# Mutating a nanobody against a DUF4440 protein

The target is a DUF4440 domain-containing protein from Ignavibacteria.

Target sequence: MSPNEIIIKKERTILDRWITGDTFGFIEAAADEITYFDPGLEKRCTGKKEFQNWFSSFNGTFSFPDYELIDPQVQMHGDVGVLTFNFVGFMQDGSKEYWNSTEVYKLMEGEWKLIHSHWSQTKPKR

Starting nanobody, numbered sequentially along the chain: DVQLQESGGGLVQAGGSLRLSCAASGSVSSLRAMGWWRQAPGKEREFVARIDDEGITNLADSVKGRFTISIDSAENTLALQMNRLKPEDTAVYYCFAVDDDLYWGQGTQVTVSS

The two are predicted to dock like this:
């Protein structure tokens, strides 16, 4: 399995857990040095402690039936992979939510760890 | 279009078992996932279990070890085997399916008496 396929599979596994209300997939994947941006955060989240505090506060409080990961691509540069994709969440009321994401993974001690994550909301084209 | 019909709900004593079924019909060849949510009185719907088109399953922590989700692809029938039922499992159970759209069934009542 290529590094690209490994990184995409890791992200899908994290997202499969997240949509069920289990935010610990993100926490487990995070490197100590992780940085994170989210529309709900006024400032960059810096370090695994702040990241864990943020994601654990949502654990079990939010879930939705399914998602679609659209056109995931990985730009490989040595031991770093920059994963980007478009995301559609299928909400229980039948509405859809649209996001873009950048997930930066680094190979650390034989494991791909998340060192940066950025999620932004978007709107569908007309 | 996909139509979903749940069955198998009912009244059971705590510790007992039930098997829910969800029959899918219509344009079912492109379904990417199916699963179950439930709604207890006075609460929001909550996730119970899902299975995708590769057979990967996810269950809520509150039901892990007690519930099993499976699909009979020849019959397009989703099943939820519920063992060691607790009064807290009392809810209306809704089947869902997803392709490019989300579909819900009408729901089936499960009541677990103490």

All structures and binding effects here are computed, not measured, and may be mistaken.

## D99S and D101E

Might D99S and D101E make the starting nanobody a weaker binder?

Result: Not weaker; it is predicted to be stronger. In the binder's CDR3, Asp101 only grazes target Phe90 and Lys96, whereas the longer Glu101 makes a salt bridge to Lys96. Ser99, like Asp99, just brushes Phe90, and binder Asp100 no longer lies near the like charge of target Glu68. Either mutation could contribute. This variant becomes the reference, the best design so far, on which new variants are built and judged.

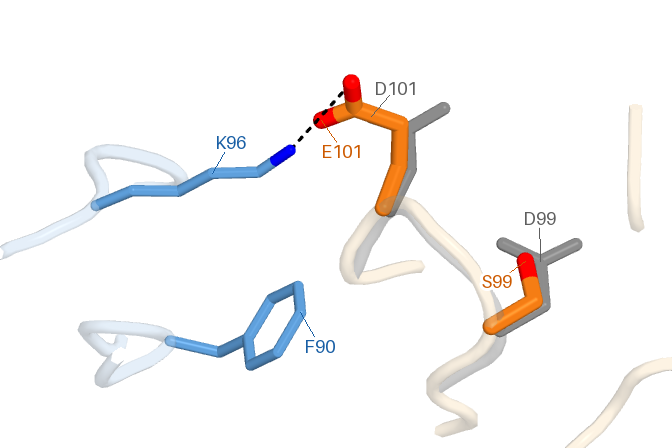
D101E and D99S, with old side chains in gray, new ones in orange, and target Phe90 and Lys96 in blue. These views use one predicted model apiece and draw its polar contacts as dashes; some don't hold up in repeat predictions, and the text doesn't count them.

## D52N

Is the effect of D52N on affinity positive, negative, or null?

Result: Positive, as computed. Binder Asp52, in CDR2, sits near the similarly negative target Asp16. Asn52 makes little contact there, so the gain probably comes from relieving repulsion. D52N joins the reference.

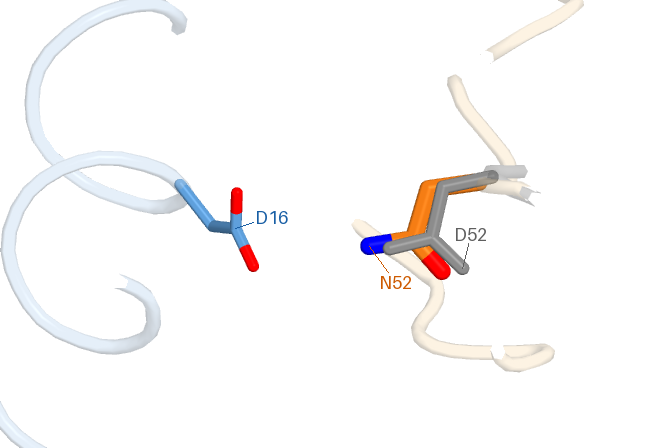
D52N beside target Asp16.

## R50F and L102S

Can you tell whether R50F and L102S compromise binding?

Result: Yes, predicted binding is severely compromised. In the reference, CDR2's Arg50 forms salt bridges with target Asp16 and Asp66 and rests against Ile19, while CDR3's Leu102 covers target Pro65 and Gln92. The variant cannot be placed reliably on the target, perhaps because it lacks both that charge and that nonpolar surface. Neither mutation is kept.

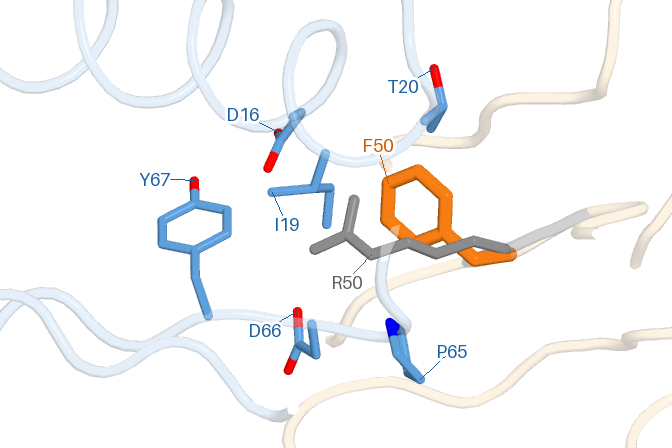
R50F overlaid on the reference pose, with target Asp16, Ile19 and Asp66 among the residues shown.

## N52D and I56F

Do N52D and I56F hurt binding?

Result: Yes, they are predicted to hurt it badly. Binder Asp52 again puts negative charge beside target Asp16. Also in CDR2, Ile56 skims that aspartate, while Phe56 finds no lasting contact. Renewed repulsion fits the D52N result, though the bulky ring may add to the loss. The reference stands.

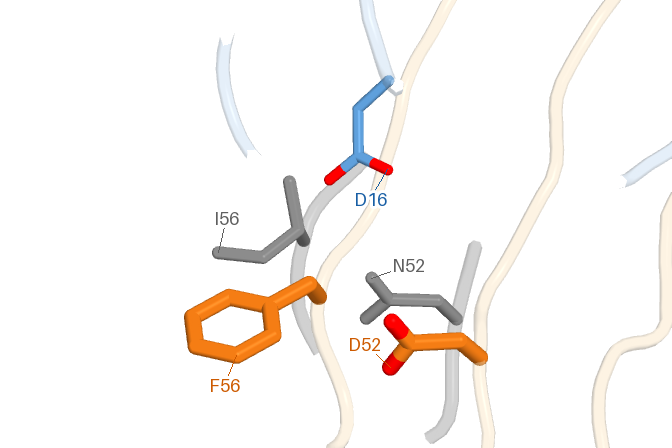
N52D and I56F with target Asp16.

## S99L and D100E

What is the verdict on S99L with D100E?

Result: Neutral, by prediction. Binder residue 99 only grazes target Phe90 as either serine or leucine. Residue 100 hydrogen-bonds to target Lys96 through its backbone, which works with either side chain. The reference is unchanged.

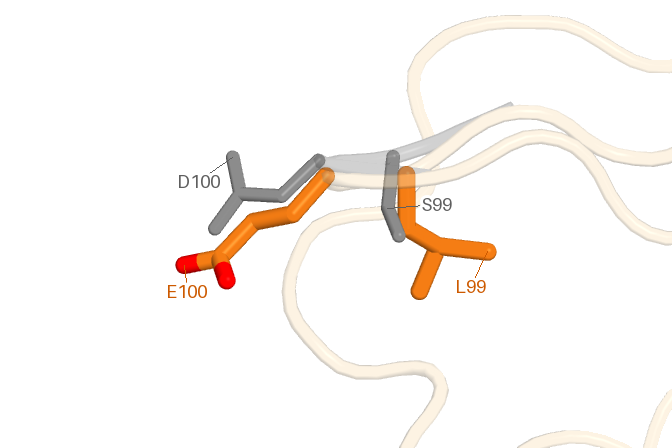
D100E and S99L, with no target residue near enough to draw.

## A33N and F96K

Would A33N and F96K make this a weaker binder?

Result: Yes, a much weaker one in the model. CDR1's Ala33 trades packing against target Asp66 for a hydrogen bond from Asn33. CDR3's Phe96 rests on target Pro65, whereas binder Lys96 bonds to that proline's backbone and pairs with Asp66.

Other contacts shift too. Binder Arg32 moves its salt bridge from target Asp66 to Glu68, binder Asp100 loses its bond to target Lys96, and binder Leu102 leaves target Gln92. The new polar contacts seem to disrupt an existing network, and both mutations are dropped.

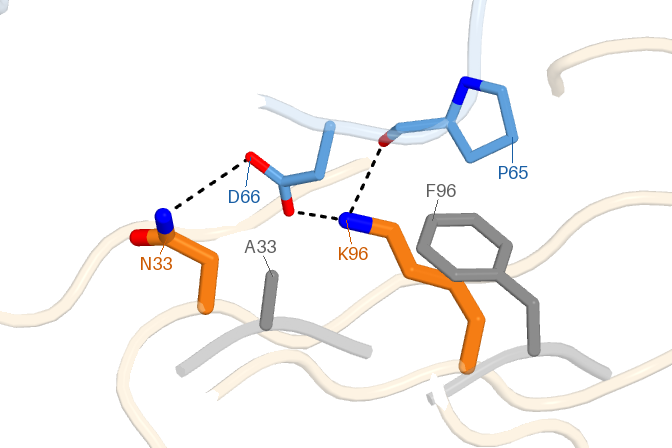
F96K and A33N with target Pro65 and Asp66.

## I56V and V98T

Do I56V and V98T have a positive, negative, or null effect on affinity?

Result: The predicted effect is positive. CDR3's Val98 lies against target Asp66 and Phe90. The similarly sized Thr98 keeps the Asp66 packing and adds a hydrogen bond to it, while binder Arg50 gains one to the backbone of target Pro65. Binder residue 56 still only skims target Asp16, so V98T is the likelier contributor, although it is not tested alone. Both carry forward.

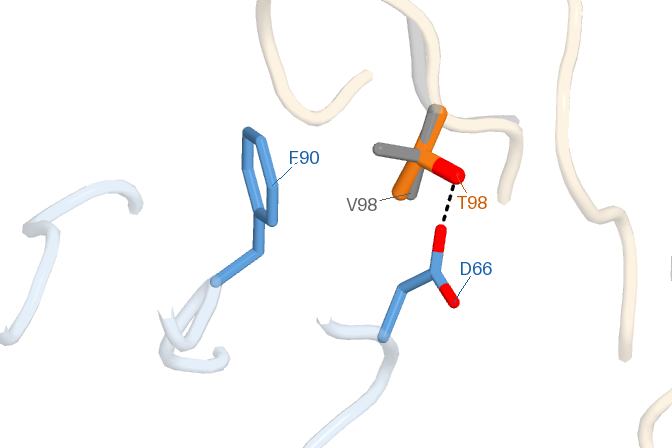
V98T with target Asp66 and Phe90.

## T57I

Can you say if T57I compromises binding?

Result: No, modelled binding is intact. This CDR2 position has no persistent target contact as threonine or isoleucine, which probably explains its tolerance. The reference keeps Thr57.

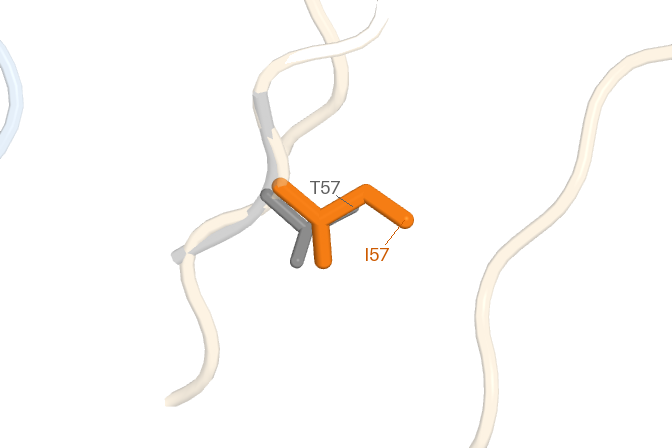
T57I, with no target residue within drawing range.

## R50Y and D100E

Does R50Y with D100E hurt binding?

Result: Yes, expected binding suffers greatly. Binder Tyr50 still touches target Ile19, and it packs against and hydrogen-bonds to Asp66, but both of arginine's salt bridges and its bond to the Pro65 backbone are gone. Binder Glu100 retains the backbone bond to target Lys96 and appears in an earlier neutral variant, so suspicion falls on the lost positive charge. Neither mutation stays.

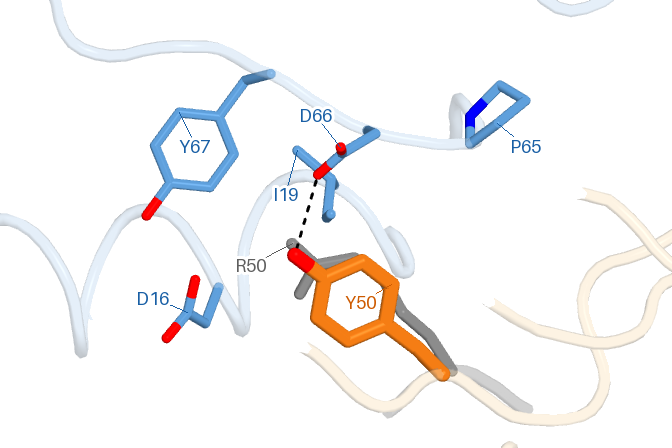
R50Y among target Asp16, Ile19, Pro65, Asp66 and Tyr67.

## R32W and S99W

What is the verdict on R32W with S99W?

Result: Strongly detrimental, as computed. CDR1's Arg32 forms a salt bridge with target Asp66, bonds to the Tyr67 backbone, and lies against Glu68 and Phe90. Trp32 preserves only the packing, while binder Trp99 hardly reaches target Phe90, much like serine. Bulk seems a poor substitute for the polar contacts, and the variant is set aside.

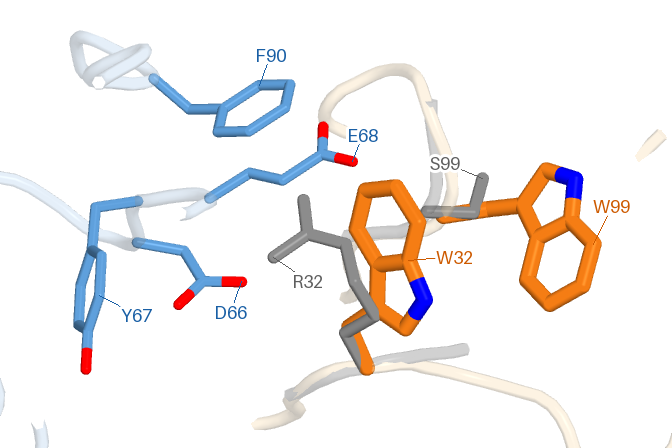
R32W and S99W with target Asp66, Tyr67, Glu68 and Phe90.

## R50K and F96L

Might R50K and F96L weaken the binder?

Result: Yes, it is predicted to be far weaker. Binder Lys50 keeps the links to target Asp66 and Pro65 but loses Asp16 and Ile19. Binder Leu96 still rests on Pro65. Elsewhere, binder Arg32 and Trp104 lose packing against target Glu68 and Pro65 respectively, and binder Glu101 loses its salt bridge. Lysine's single amino group may be unable to span two aspartates as arginine's broad tip does. The reference holds.

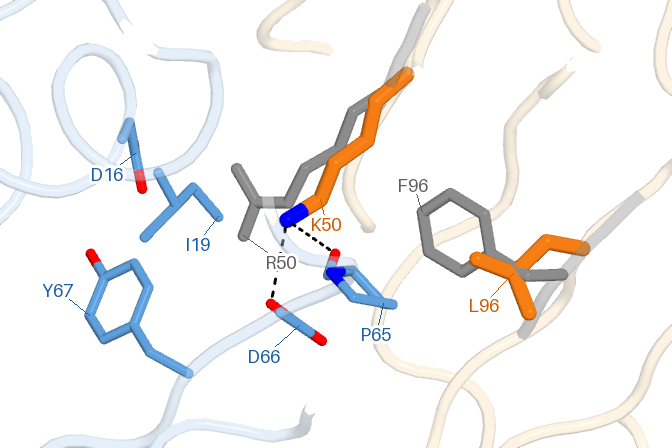
R50K and F96L with target Asp16, Ile19, Pro65, Asp66 and Tyr67.

## F96N

Is F96N positive, negative, or null for affinity?

Result: Essentially null in the prediction. Binder Asn96 gives up most of the contact with target Pro65, while binder Thr98 gains packing against target Phe90. The ring appears dispensable, suggesting that its removal alone does not explain the losses in the F96K and F96L variants. Phe96 remains in the reference.

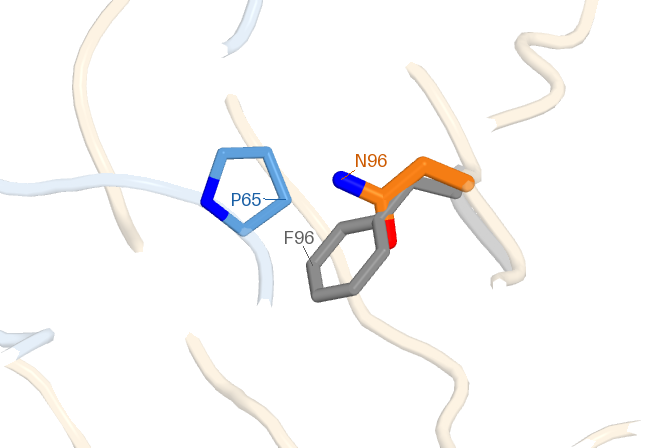
F96N beside target Pro65.

## R50Q

Can you tell if R50Q compromises binding?

Result: Yes, computed binding is badly compromised, and no dependable pose emerges. Glutamine can donate hydrogen bonds but lacks the charge to form salt bridges with target Asp16 and Asp66. As a lone mutation, R50Q is the clearest evidence that binder Arg50 matters. It is discarded.

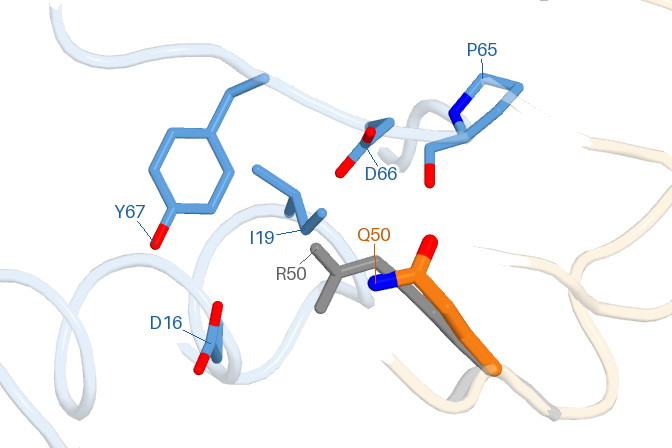
R50Q overlaid on the reference pose, with target Asp16, Ile19, Pro65, Asp66 and Tyr67.

## R50Y and N52A

Do R50Y and N52A hurt the nanobody's binding?

Result: Yes, the predicted harm is large. The binder gives up Arg50, with its two salt bridges, and Asn52, with its slight touch on target Asp16. The pose is too uncertain to assign new contacts, but the outcome matches every other variant lacking Arg50. The reference is retained.

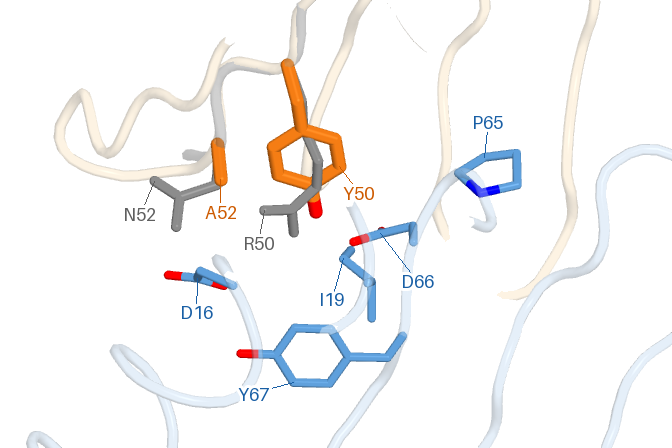
R50Y and N52A overlaid on the reference pose, with target Asp16, Ile19, Pro65, Asp66 and Tyr67.

## E101D and L102Q

What is the verdict on E101D with L102Q?

Result: Highly detrimental in the model. The binder's shorter Asp101 loses the salt bridge to target Lys96, and its Gln102 settles against target Phe90 instead of covering Pro65 and Gln92 as leucine does. Binder Asp100 also loses its backbone bond. New contacts, including a salt bridge from binder Glu54 to target Lys9, apparently cannot compensate. Either mutation could be responsible, and neither is kept.

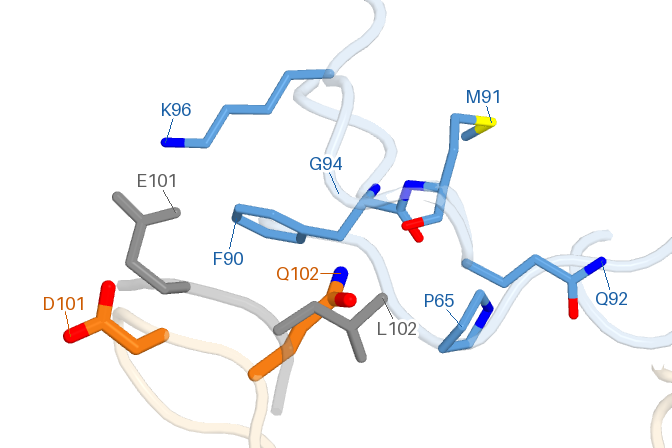
L102Q and E101D with nearby target residues, including Pro65, Phe90, Gln92 and Lys96.

## L31F and V56G

Would L31F and V56G leave the binder weaker?

Result: Not weaker; stronger, according to the prediction. CDR1's residue 31 has no stable target contact before or after, and binder Gly56 loses valine's faint touch on target Asp16, so their own contacts do not explain the gain. Elsewhere, binder Arg32 adds a salt bridge to target Glu68, binder Ala33 packs against target Asp66, and binder Asn52 hydrogen-bonds to target Asp16. The loops may be settling differently. Both mutations are kept.

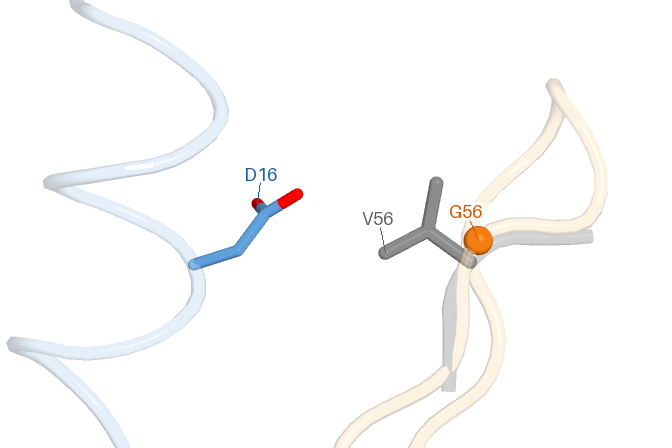
V56G with target Asp16.

## The final design

The best design carries L31F, D52N, I56G (by way of valine), V98T, D99S and D101E, and is predicted to bind far better than the start, with a confidently modelled interface.

Final sequence: DVQLQESGGGLVQAGGSLRLSCAASGSVSSFRAMGWWRQAPGKEREFVARINDEGGTNLADSVKGRFTISIDSAENTLALQMNRLKPEDTAVYYCFATSDELYWGQGTQVTVSS

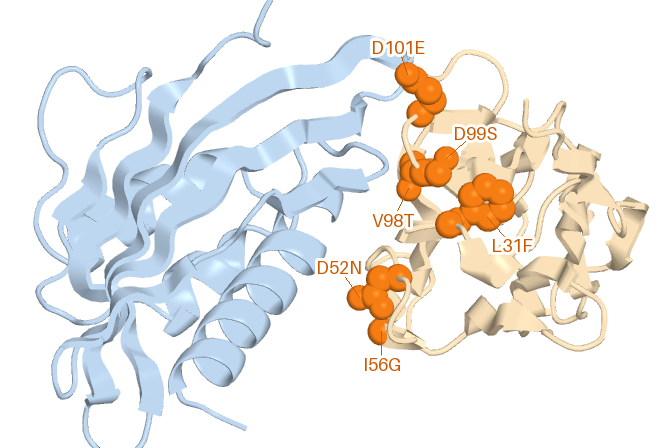
The final complex, with the target in pale blue, the binder in pale orange, and side chains that differ from the start as orange spheres.

## What this target wants from a binder

The predictions favor arginines facing the target's acidic residues. Binder Arg50 spans target Asp16 and Asp66, and every variant replacing it fares far worse, even with lysine. Binder Arg32 pairs with target Asp66 and Glu68, though its importance rests on a double mutation. Nearby, small neutral hydrogen-bonding side chains are favored: binder Asn52 for target Asp16 and binder Thr98 for target Asp66.

In CDR3, the predictions favor glutamate at 101, long enough to reach target Lys96, and leucine at 102 against target Pro65 and Gln92. Framework Trp37 and Trp104 cover the same patch, and framework Phe47 meets target Thr20, but these three are untested. Binder positions 57, 96, 99 and 100 tolerate some change.

The predictions argue against a negative charge beside target Asp16, against trading the arginines for aromatic bulk, and against adding contacts to target Asp66 that displace its existing partners.